Target, a bacterial DUF86 domain-containing protein: MYNRKWKFRVDHILQSIQNIQDYTKSMTFNAFENDRKTVDAVVRNFLIIGEAVKFIPVNVQNRYKDIPWEVMRGMRNVLVHDYDRVKEEVLWETIQLEIQPLIPLLKKILDETDD

Starting antibody Fv: VH: EVQLVESGGGLVQPGGSLRLSCAASGFDIDAYRLHWVRQAPGKGLEWVAYIFPYLGLTDYADSVKGRFTISADTSKNTAYLQMNSLRAEDTAVYYCSRIYLGKDTTELKTYWGQGTLVTVSS VL: DIQMTQSPSSLSASVGDRVTITCRASQAKYINLAWYQQKPGKAPKLLIYAASTLQSGVPSRFSGSGSGTDFTLTISSLQPEDFATYYCQSFGFRRTFGQGTKVEIK

This is the structural model for those sequences.
Amino acid sequence: MYNRKWKFRVDHILQSIQNIQDYTKSMTFNAFENDRKTVDAVVRNFLIIGEAVKFIPVNVQNRYKDIPWEVMRGMRNVLVHDYDRVKEEVLWETIQLEIQPLIPLLKKILDETDD
Amino acid sequence: EVQLVESGGGLVQPGGSLRLSCAASGFDIDAYRLHWVRQAPGKGLEWVAYIFPYLGLTDYADSVKGRFTISADTSKNTAYLQMNSLRAEDTAVYYCSRIYLGKDTTELKTYWGQGTLVTVSS
Amino acid sequence: DIQMTQSPSSLSASVGDRVTITCRASQAKYINLAWYQQKPGKAPKLLIYAASTLQSGVPSRFSGSGSGTDFTLTISSLQPEDFATYYCQSFGFRRTFGQGTKVEIK
Repeated sequence: MYNRKWKFRVDHILQSIQNIQDYTKSMTFNAFENDRKTVDAVVRNFLIIGEAVKFIPVNVQNRYKDIPWEVMRGMRNVLVHDYDRVKEEVLWETIQLEIQPLIPLLKKILDETDD
Repeated sequence: EVQLVESGGGLVQPGGSLRLSCAASGFDIDAYRLHWVRQAPGKGLEWVAYIFPYLGLTDYADSVKGRFTISADTSKNTAYLQMNSLRAEDTAVYYCSRIYLGKDTTELKTYWGQGTLVTVSS
Repeated sequence: DIQMTQSPSSLSASVGDRVTITCRASQAKYINLAWYQQKPGKAPKLLIYAASTLQSGVPSRFSGSGSGTDFTLTISSLQPEDFATYYCQSFGFRRTFGQGTKVEIK
């Protein structure tokens, strides 16, 4: 019962990663940084990711240490509290290098905890 | 145009301290992870620590945790590695390293400084 | 706390040989894996990231494969410039290197 609630949060993270990938597909960085709508949509999805991490139990986070839970929370914190420091290049590098490897790691959480 | 320049290495006695600097140019260190990697003479590469100033994150290898402290001064575009309680096994060339995605390509850009030698010996 | 174990620690091979190097992570979970080449007195050069993505400018004789805990770097036809030490590394948030594999001329 309790595990099912936090597993929905893992699904929310996966959906938000997919949204970010869909929104930025076939873009260059120059196109991305000059497309305010896409930047704002990406920001919204990073906020959803970081918020969802709050509802994943600490023992689950400790079991899956290869997932960068602190990075997800940190990104959300900057985007909420220090938005004057938002840098499209940080968003872009995260999109291109860091979110794609997360997909199989997050799917394994769902597969391995299907009691 | 991207450069990383390490400095502060030298000879120090066991139990001593040194502070290494990594001066960066051509990019803003606030936006990227900077890593310290060391290589003892004739040995393999060993990751030491990273700092990600944008998110305020640091992490350390178990072998140096509690003895080394990584920091950054983003106004000077410089990262630091404070090394305390030095031991003979800390003898190595210390590299500062950055990997990032180029704006116009999917190619990763890899940057390593030239390294700075730390020798811990009586 | 991921440990990366490379095998073999060294090997001797001739030009034209197929060379295979393995890297095993101590935990059963997927990691983002990179392969580096290092020659004496030089900084490491990135060859492969994300387990199988070839870095731009790296010859196609290099390939990477694997997932989970087991990863492989393959050089399909060894060239004189390929005699070097090769490292696997977890890439991204934590960076742990394997101990290296020295590829020597036979």

The site was mostly helical. It included a nonpolar patch around V71, G74, V78 and V90, the basic residues R85 and K87, and an acidic stretch through E89, E93 and E98, with F29 and P68 also within the binder's reach. Numbering is sequential along each chain. Binder residues are labelled VH or VL, and unlabelled residues belong to the target. All structures and binding outcomes here were computed, and none was measured.

Engineered into the starting design, VH L55A and VL I31F loosened predicted binding. VH L55 had rested against V71 and G74, while VL I31 had no consistent contact. The mutant could not be placed reliably on the target, so its contacts were unknown. Alanine may have been too short to cover that nonpolar patch, though the bulkier VL residue could also have interfered.

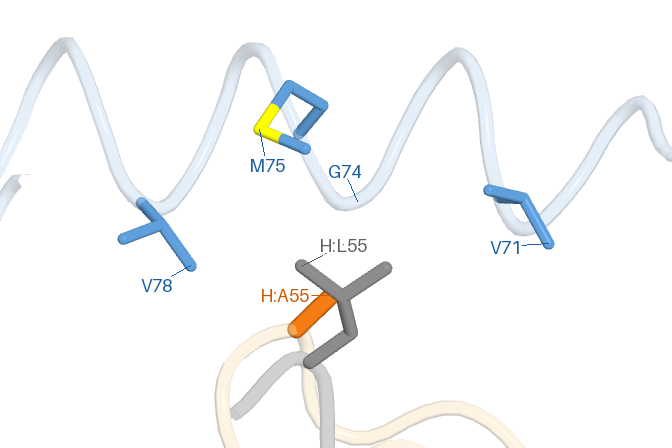
VH L55A beside target V71, G74, M75 and V78, with the old side chain gray, the new one orange and target residues blue. The close-ups each come from a single predicted structure, whose polar contacts are dashed; the text follows the consensus of the predictions, so the two can differ.

Against the starting design, the VH D28L plus VH L55E mutant lost on predicted affinity. Its pose was also uncertain. Leucine could not keep the salt bridge from VH D28 to K87, and glutamate put a charge where VH L55 had met nonpolar surface. Either could have been costly.

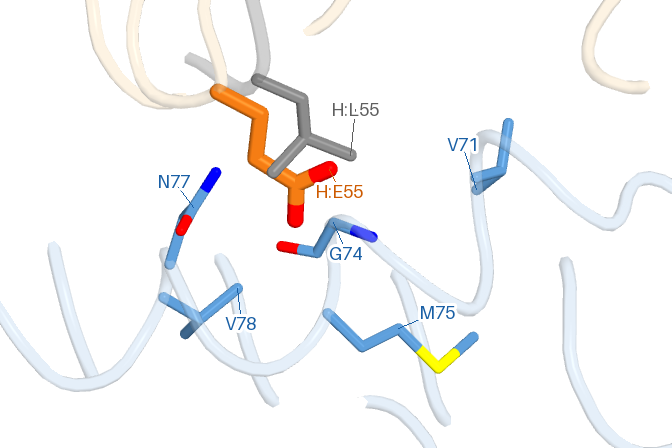
VH L55E near target V71, G74, M75 and V78.

VH Y54P with VL F93V made modelled binding weaker. VH Y54 had lain against V78, R85, K87 and V90 and hydrogen-bonded with R85, while VL F93 had covered P68. No dependable pose emerged. Both aromatic rings were gone, and proline, which restricts the backbone and lacks an amide hydrogen, may also have distorted CDR-H2.

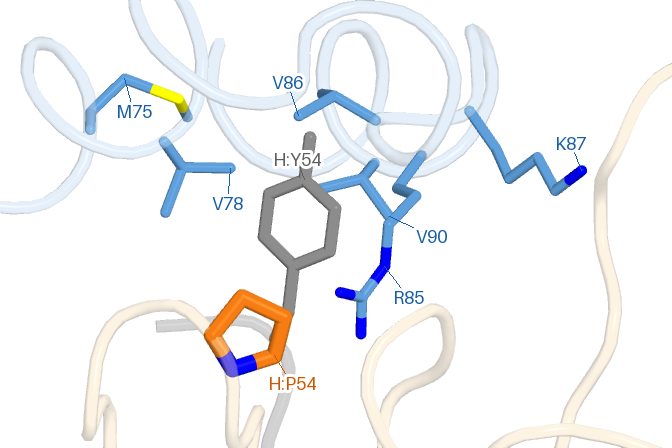
VH Y54P among target V78, R85, K87 and V90.

Built into the starting design, VH D28Q and VH P53D left predicted binding about the same. Neither new residue made a lasting contact, and the original proline had only grazed R85. Both VH D28 and VH D30 gave up their salt bridges to K87, while VH Y54 gained a hydrogen bond to its backbone. Charge pairing with K87 therefore looked dispensable. The substitutions were not kept.

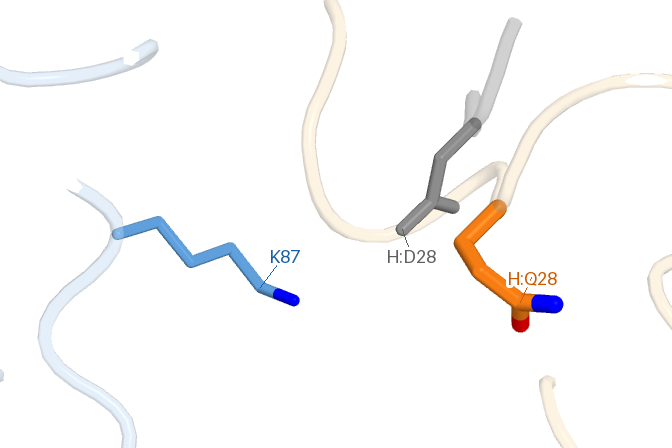
VH D28Q and target K87.

Compared with the starting design, the VH R98Y plus VH L101F mutant lost on computed affinity. VH L101 had packed against Q96 and L97, with its backbone hydrogen-bonded to E93, whereas VH R98 had no regular partner. The mutant's placement was too uncertain to interpret. Phenylalanine might have crowded the helix, or losing the arginine might have changed the shape of CDR-H3.

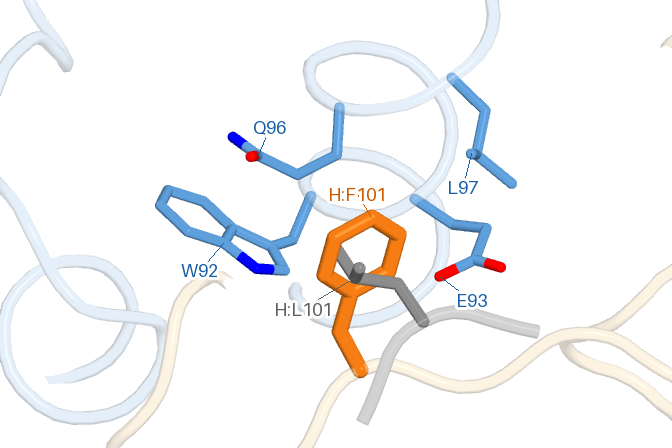
VH L101F near target W92, E93, Q96 and L97.

VH Y32H with VL F93Y made predicted binding stronger. VH Y32 had simply leaned on E93, but histidine packed against and hydrogen-bonded to both E89 and E93. A compact ring able to donate hydrogen bonds plausibly suited those carboxylates. VL Y93 kept the P68 contact and extended to K65, D66 and E70, a polar rim compatible with its hydroxyl. The two contributions could not be separated, and this mutant became the current lead.

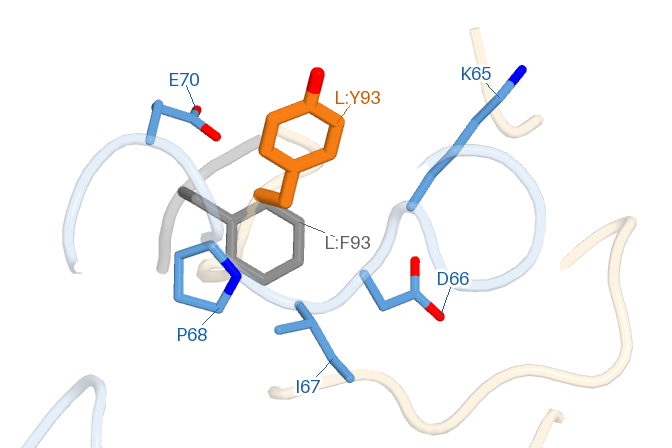
VL F93Y beside target K65, D66, P68 and E70.

Engineered into the current lead, VH L101V and VH K103R greatly tightened predicted binding. VH K103 had only packed against F29. Arginine lay along F29 and N30, made backbone hydrogen bonds with them, added a further hydrogen bond to N30 and formed a salt bridge with E33. Its long reach and multiple donors seemed well matched to that corner. VH V101 kept Q96 but lost the leucine's contacts with E93 and L97.

Elsewhere, VH R33 gained a salt bridge to E93 and a hydrogen bond to T94, while VL Y93 drew away from D66 and E70. The arginine at VH 103 was the more obvious explanation, but the smaller valine may have helped the interface settle. Both were carried forward.

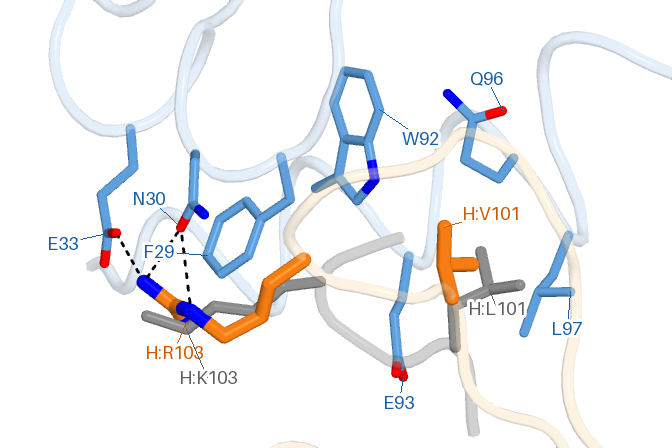
VH K103R and VH L101V with target F29, N30, E33, E93, Q96 and L97.

Against the current lead, the VH Y54M plus VH L57N mutant lost heavily on predicted affinity. Methionine touched V78, R85 and V86 but lacked the tyrosine's hydrogen bonds to R85 and its packing on K87 and V90. Asparagine kept V71 but no longer reached E70. The K87 salt bridges also disappeared. Small packing gains elsewhere apparently could not offset the looser fit of CDR-H2.

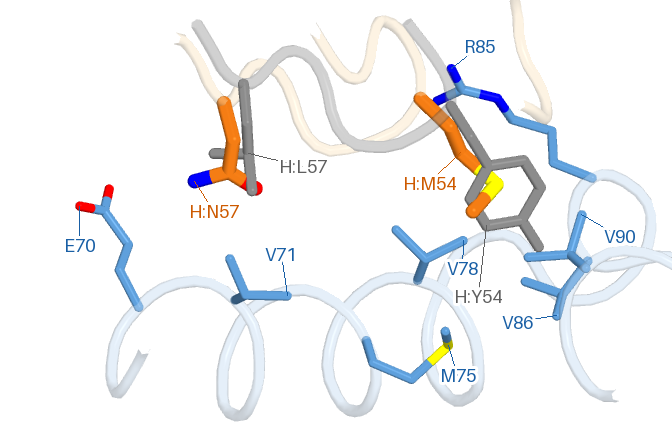
VH Y54M and VH L57N with target E70, V71, V78, R85, V86 and V90.

VH R33K with VH Y54R made modelled binding much weaker, and left no trustworthy pose. VH R33 had bridged E93 and E98 while hydrogen-bonding to T94, a network that lysine's single amine would probably struggle to reproduce. The other substitution replaced an aromatic ring with a positive charge near R85 and K87, where repulsion was plausible.

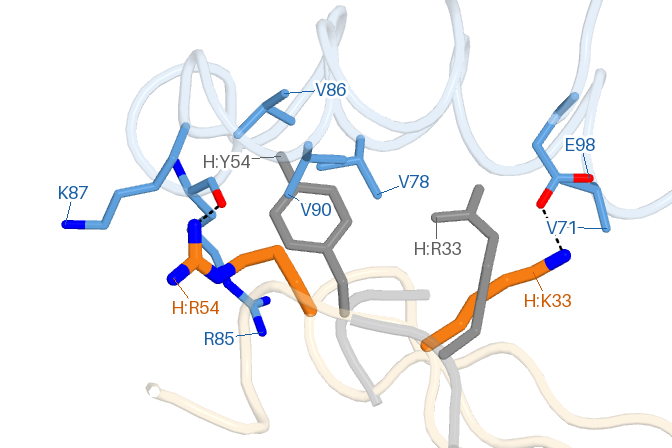
VH Y54R and VH R33K with target V78, R85, K87, V90 and E98.

Introduced into the current lead, VL A28G and VL I31V roughly preserved predicted binding. VL 28 had no consistent contact before or after. VL I31 had by then settled against P101 and L102, whereas valine merely brushed D66, and VH F52 picked up V90. This edge of the interface seemed tolerant of trimming, and the lead stayed unchanged.

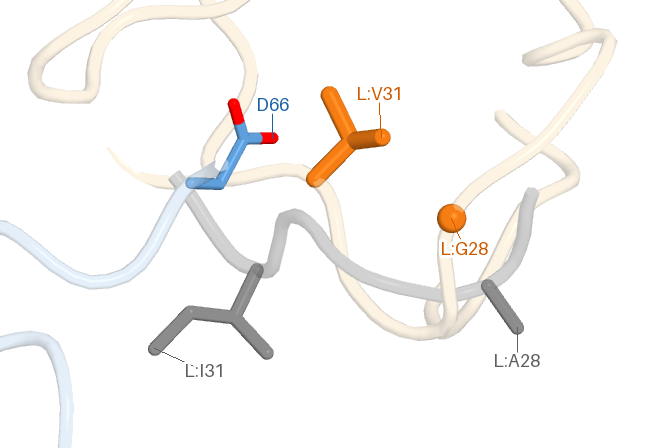
VL I31V and VL A28G with target D66, the old binder overlaid on the new pose.

Set against the current lead, the VH L57A plus VH R103L mutant lost by a wide margin on computed affinity. It could not be positioned with confidence. Leucine had no side-chain groups to bond with N30 or E33, and alanine offered little of the surface that VH L57 had presented to E70 and V71. This fitted an important role for the arginine without isolating it.

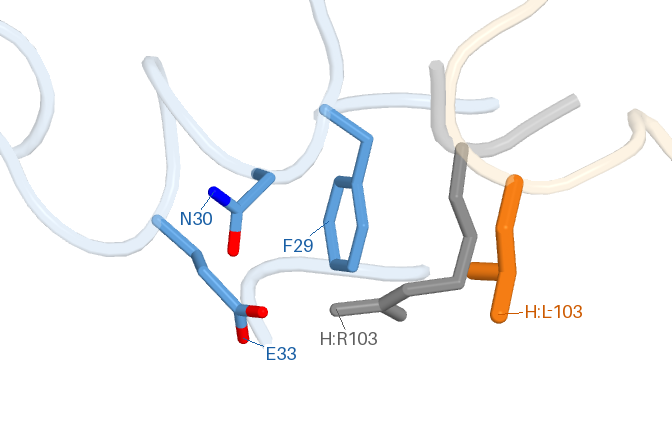
VH R103L near target F29, N30 and E33.

VH A31L with VH Y100A made predicted binding stronger. VH A31 had touched E89, but leucine reached V90, a more natural partner for a nonpolar side chain, while VH H32 regained packing on E89. VH 100 only skimmed E93 as either tyrosine or alanine, so the contacts did not reveal its part. The improvement came despite losing both K87 salt bridges and the packing of VH Y54 on K87. This mutant became the current lead.

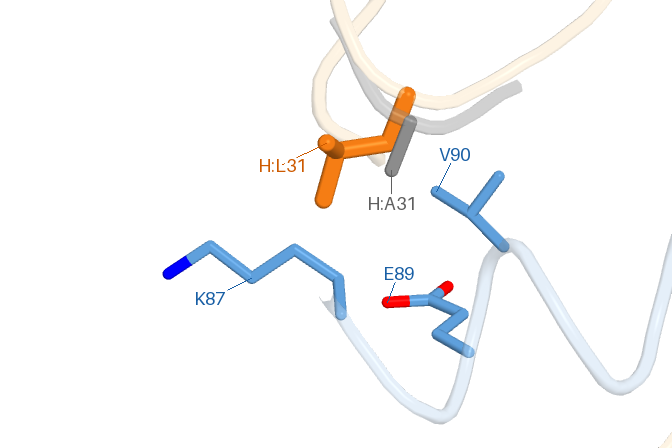
VH A31L near target K87, E89 and V90.

Engineered into the current lead, VH L55F and VH T58K sharply loosened predicted binding. Phenylalanine kept G74, left V71 and spread onto M75, V78 and V90. VH 58 stayed clear of the target. VL Y93 gained packing on E98 but lost a hydrogen bond to E70, and VH R33 no longer packed on T94. The larger ring may have nudged the Fv away from its better contacts.

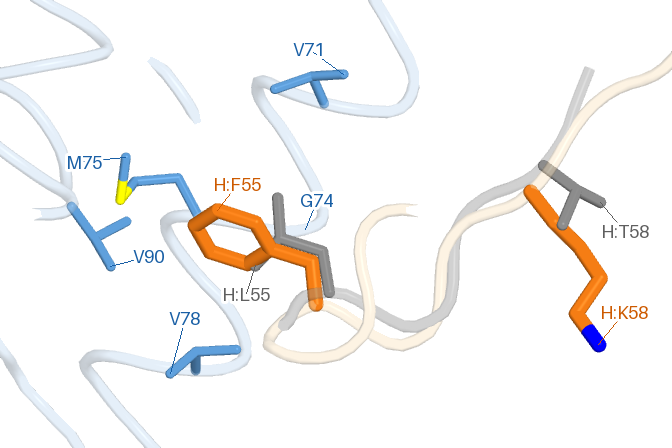
VH L55F and VH T58K with target V71, G74, M75, V78 and V90.

Against the current lead, the VH L55F plus VH L108I mutant lost badly on predicted affinity. Here the ring retained V71 and G74 while adding M75, V78 and V90. VH I108 packed on L97, which the leucine had only grazed, and VL gained contacts with P101 and P104. However, VH R33 lost its E93 salt bridge and its hold on T94. Two large losses with different partners pointed to VH L55F, suggesting that its extra packing came at the expense of the polar network.

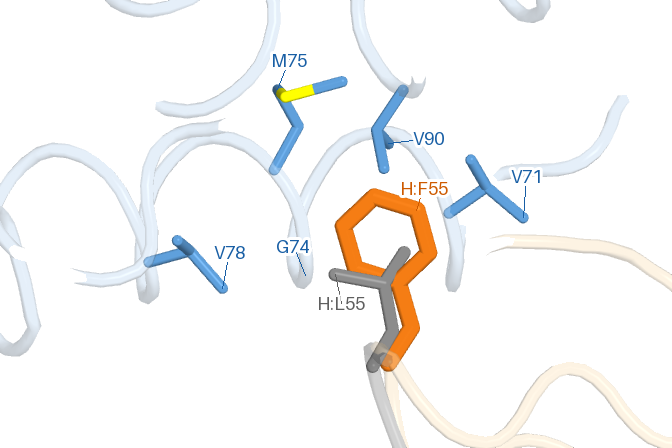
VH L55F against target V71, G74, M75, V78 and V90.

The best design overall carried VH A31L, Y32H, Y100A, L101V and K103R, plus VL F93Y. It had a confidently modelled interface and was predicted to bind far better than the start.

Final Fv: VH: EVQLVESGGGLVQPGGSLRLSCAASGFDIDLHRLHWVRQAPGKGLEWVAYIFPYLGLTDYADSVKGRFTISADTSKNTAYLQMNSLRAEDTAVYYCSRIAVGRDTTELKTYWGQGTLVTVSS VL: DIQMTQSPSSLSASVGDRVTITCRASQAKYINLAWYQQKPGKAPKLLIYAASTLQSGVPSRFSGSGSGTDFTLTISSLQPEDFATYYCQSFGYRRTFGQGTKVEIK

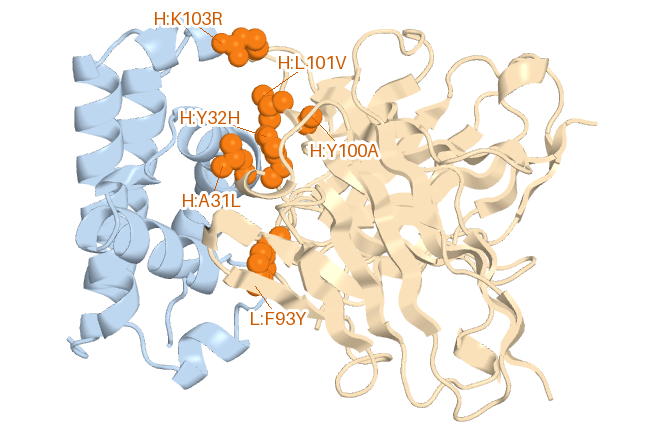
The final complex, with the target pale blue, the binder pale orange and side chains that differ from the start as orange spheres.

Bearing in mind that substitutions always came in pairs, the predictions favored hydrogen-bond donors and positive charge facing the target's glutamates. That meant histidine at VH 32 for E89 and E93, arginine at VH 33 for E93, T94 and E98, and arginine at VH 103 for F29, N30 and E33. VH R98 also paired with E93 in the final model.

For packing, they favored tyrosine at VH 54 against V78, R85 and V90, leucines at VH 55 and 57 over V71, and leucine at VH 31 on V90. A compact valine at VH 101 suited Q96 and L97, and tyrosine at VL 93 suited P68 and E70. Salt bridges to K87 appeared optional. The predictions argued against replacing VH Y54 or either key arginine, shrinking the CDR-H2 leucines or making them polar, and putting phenylalanine at VH 55 or 101.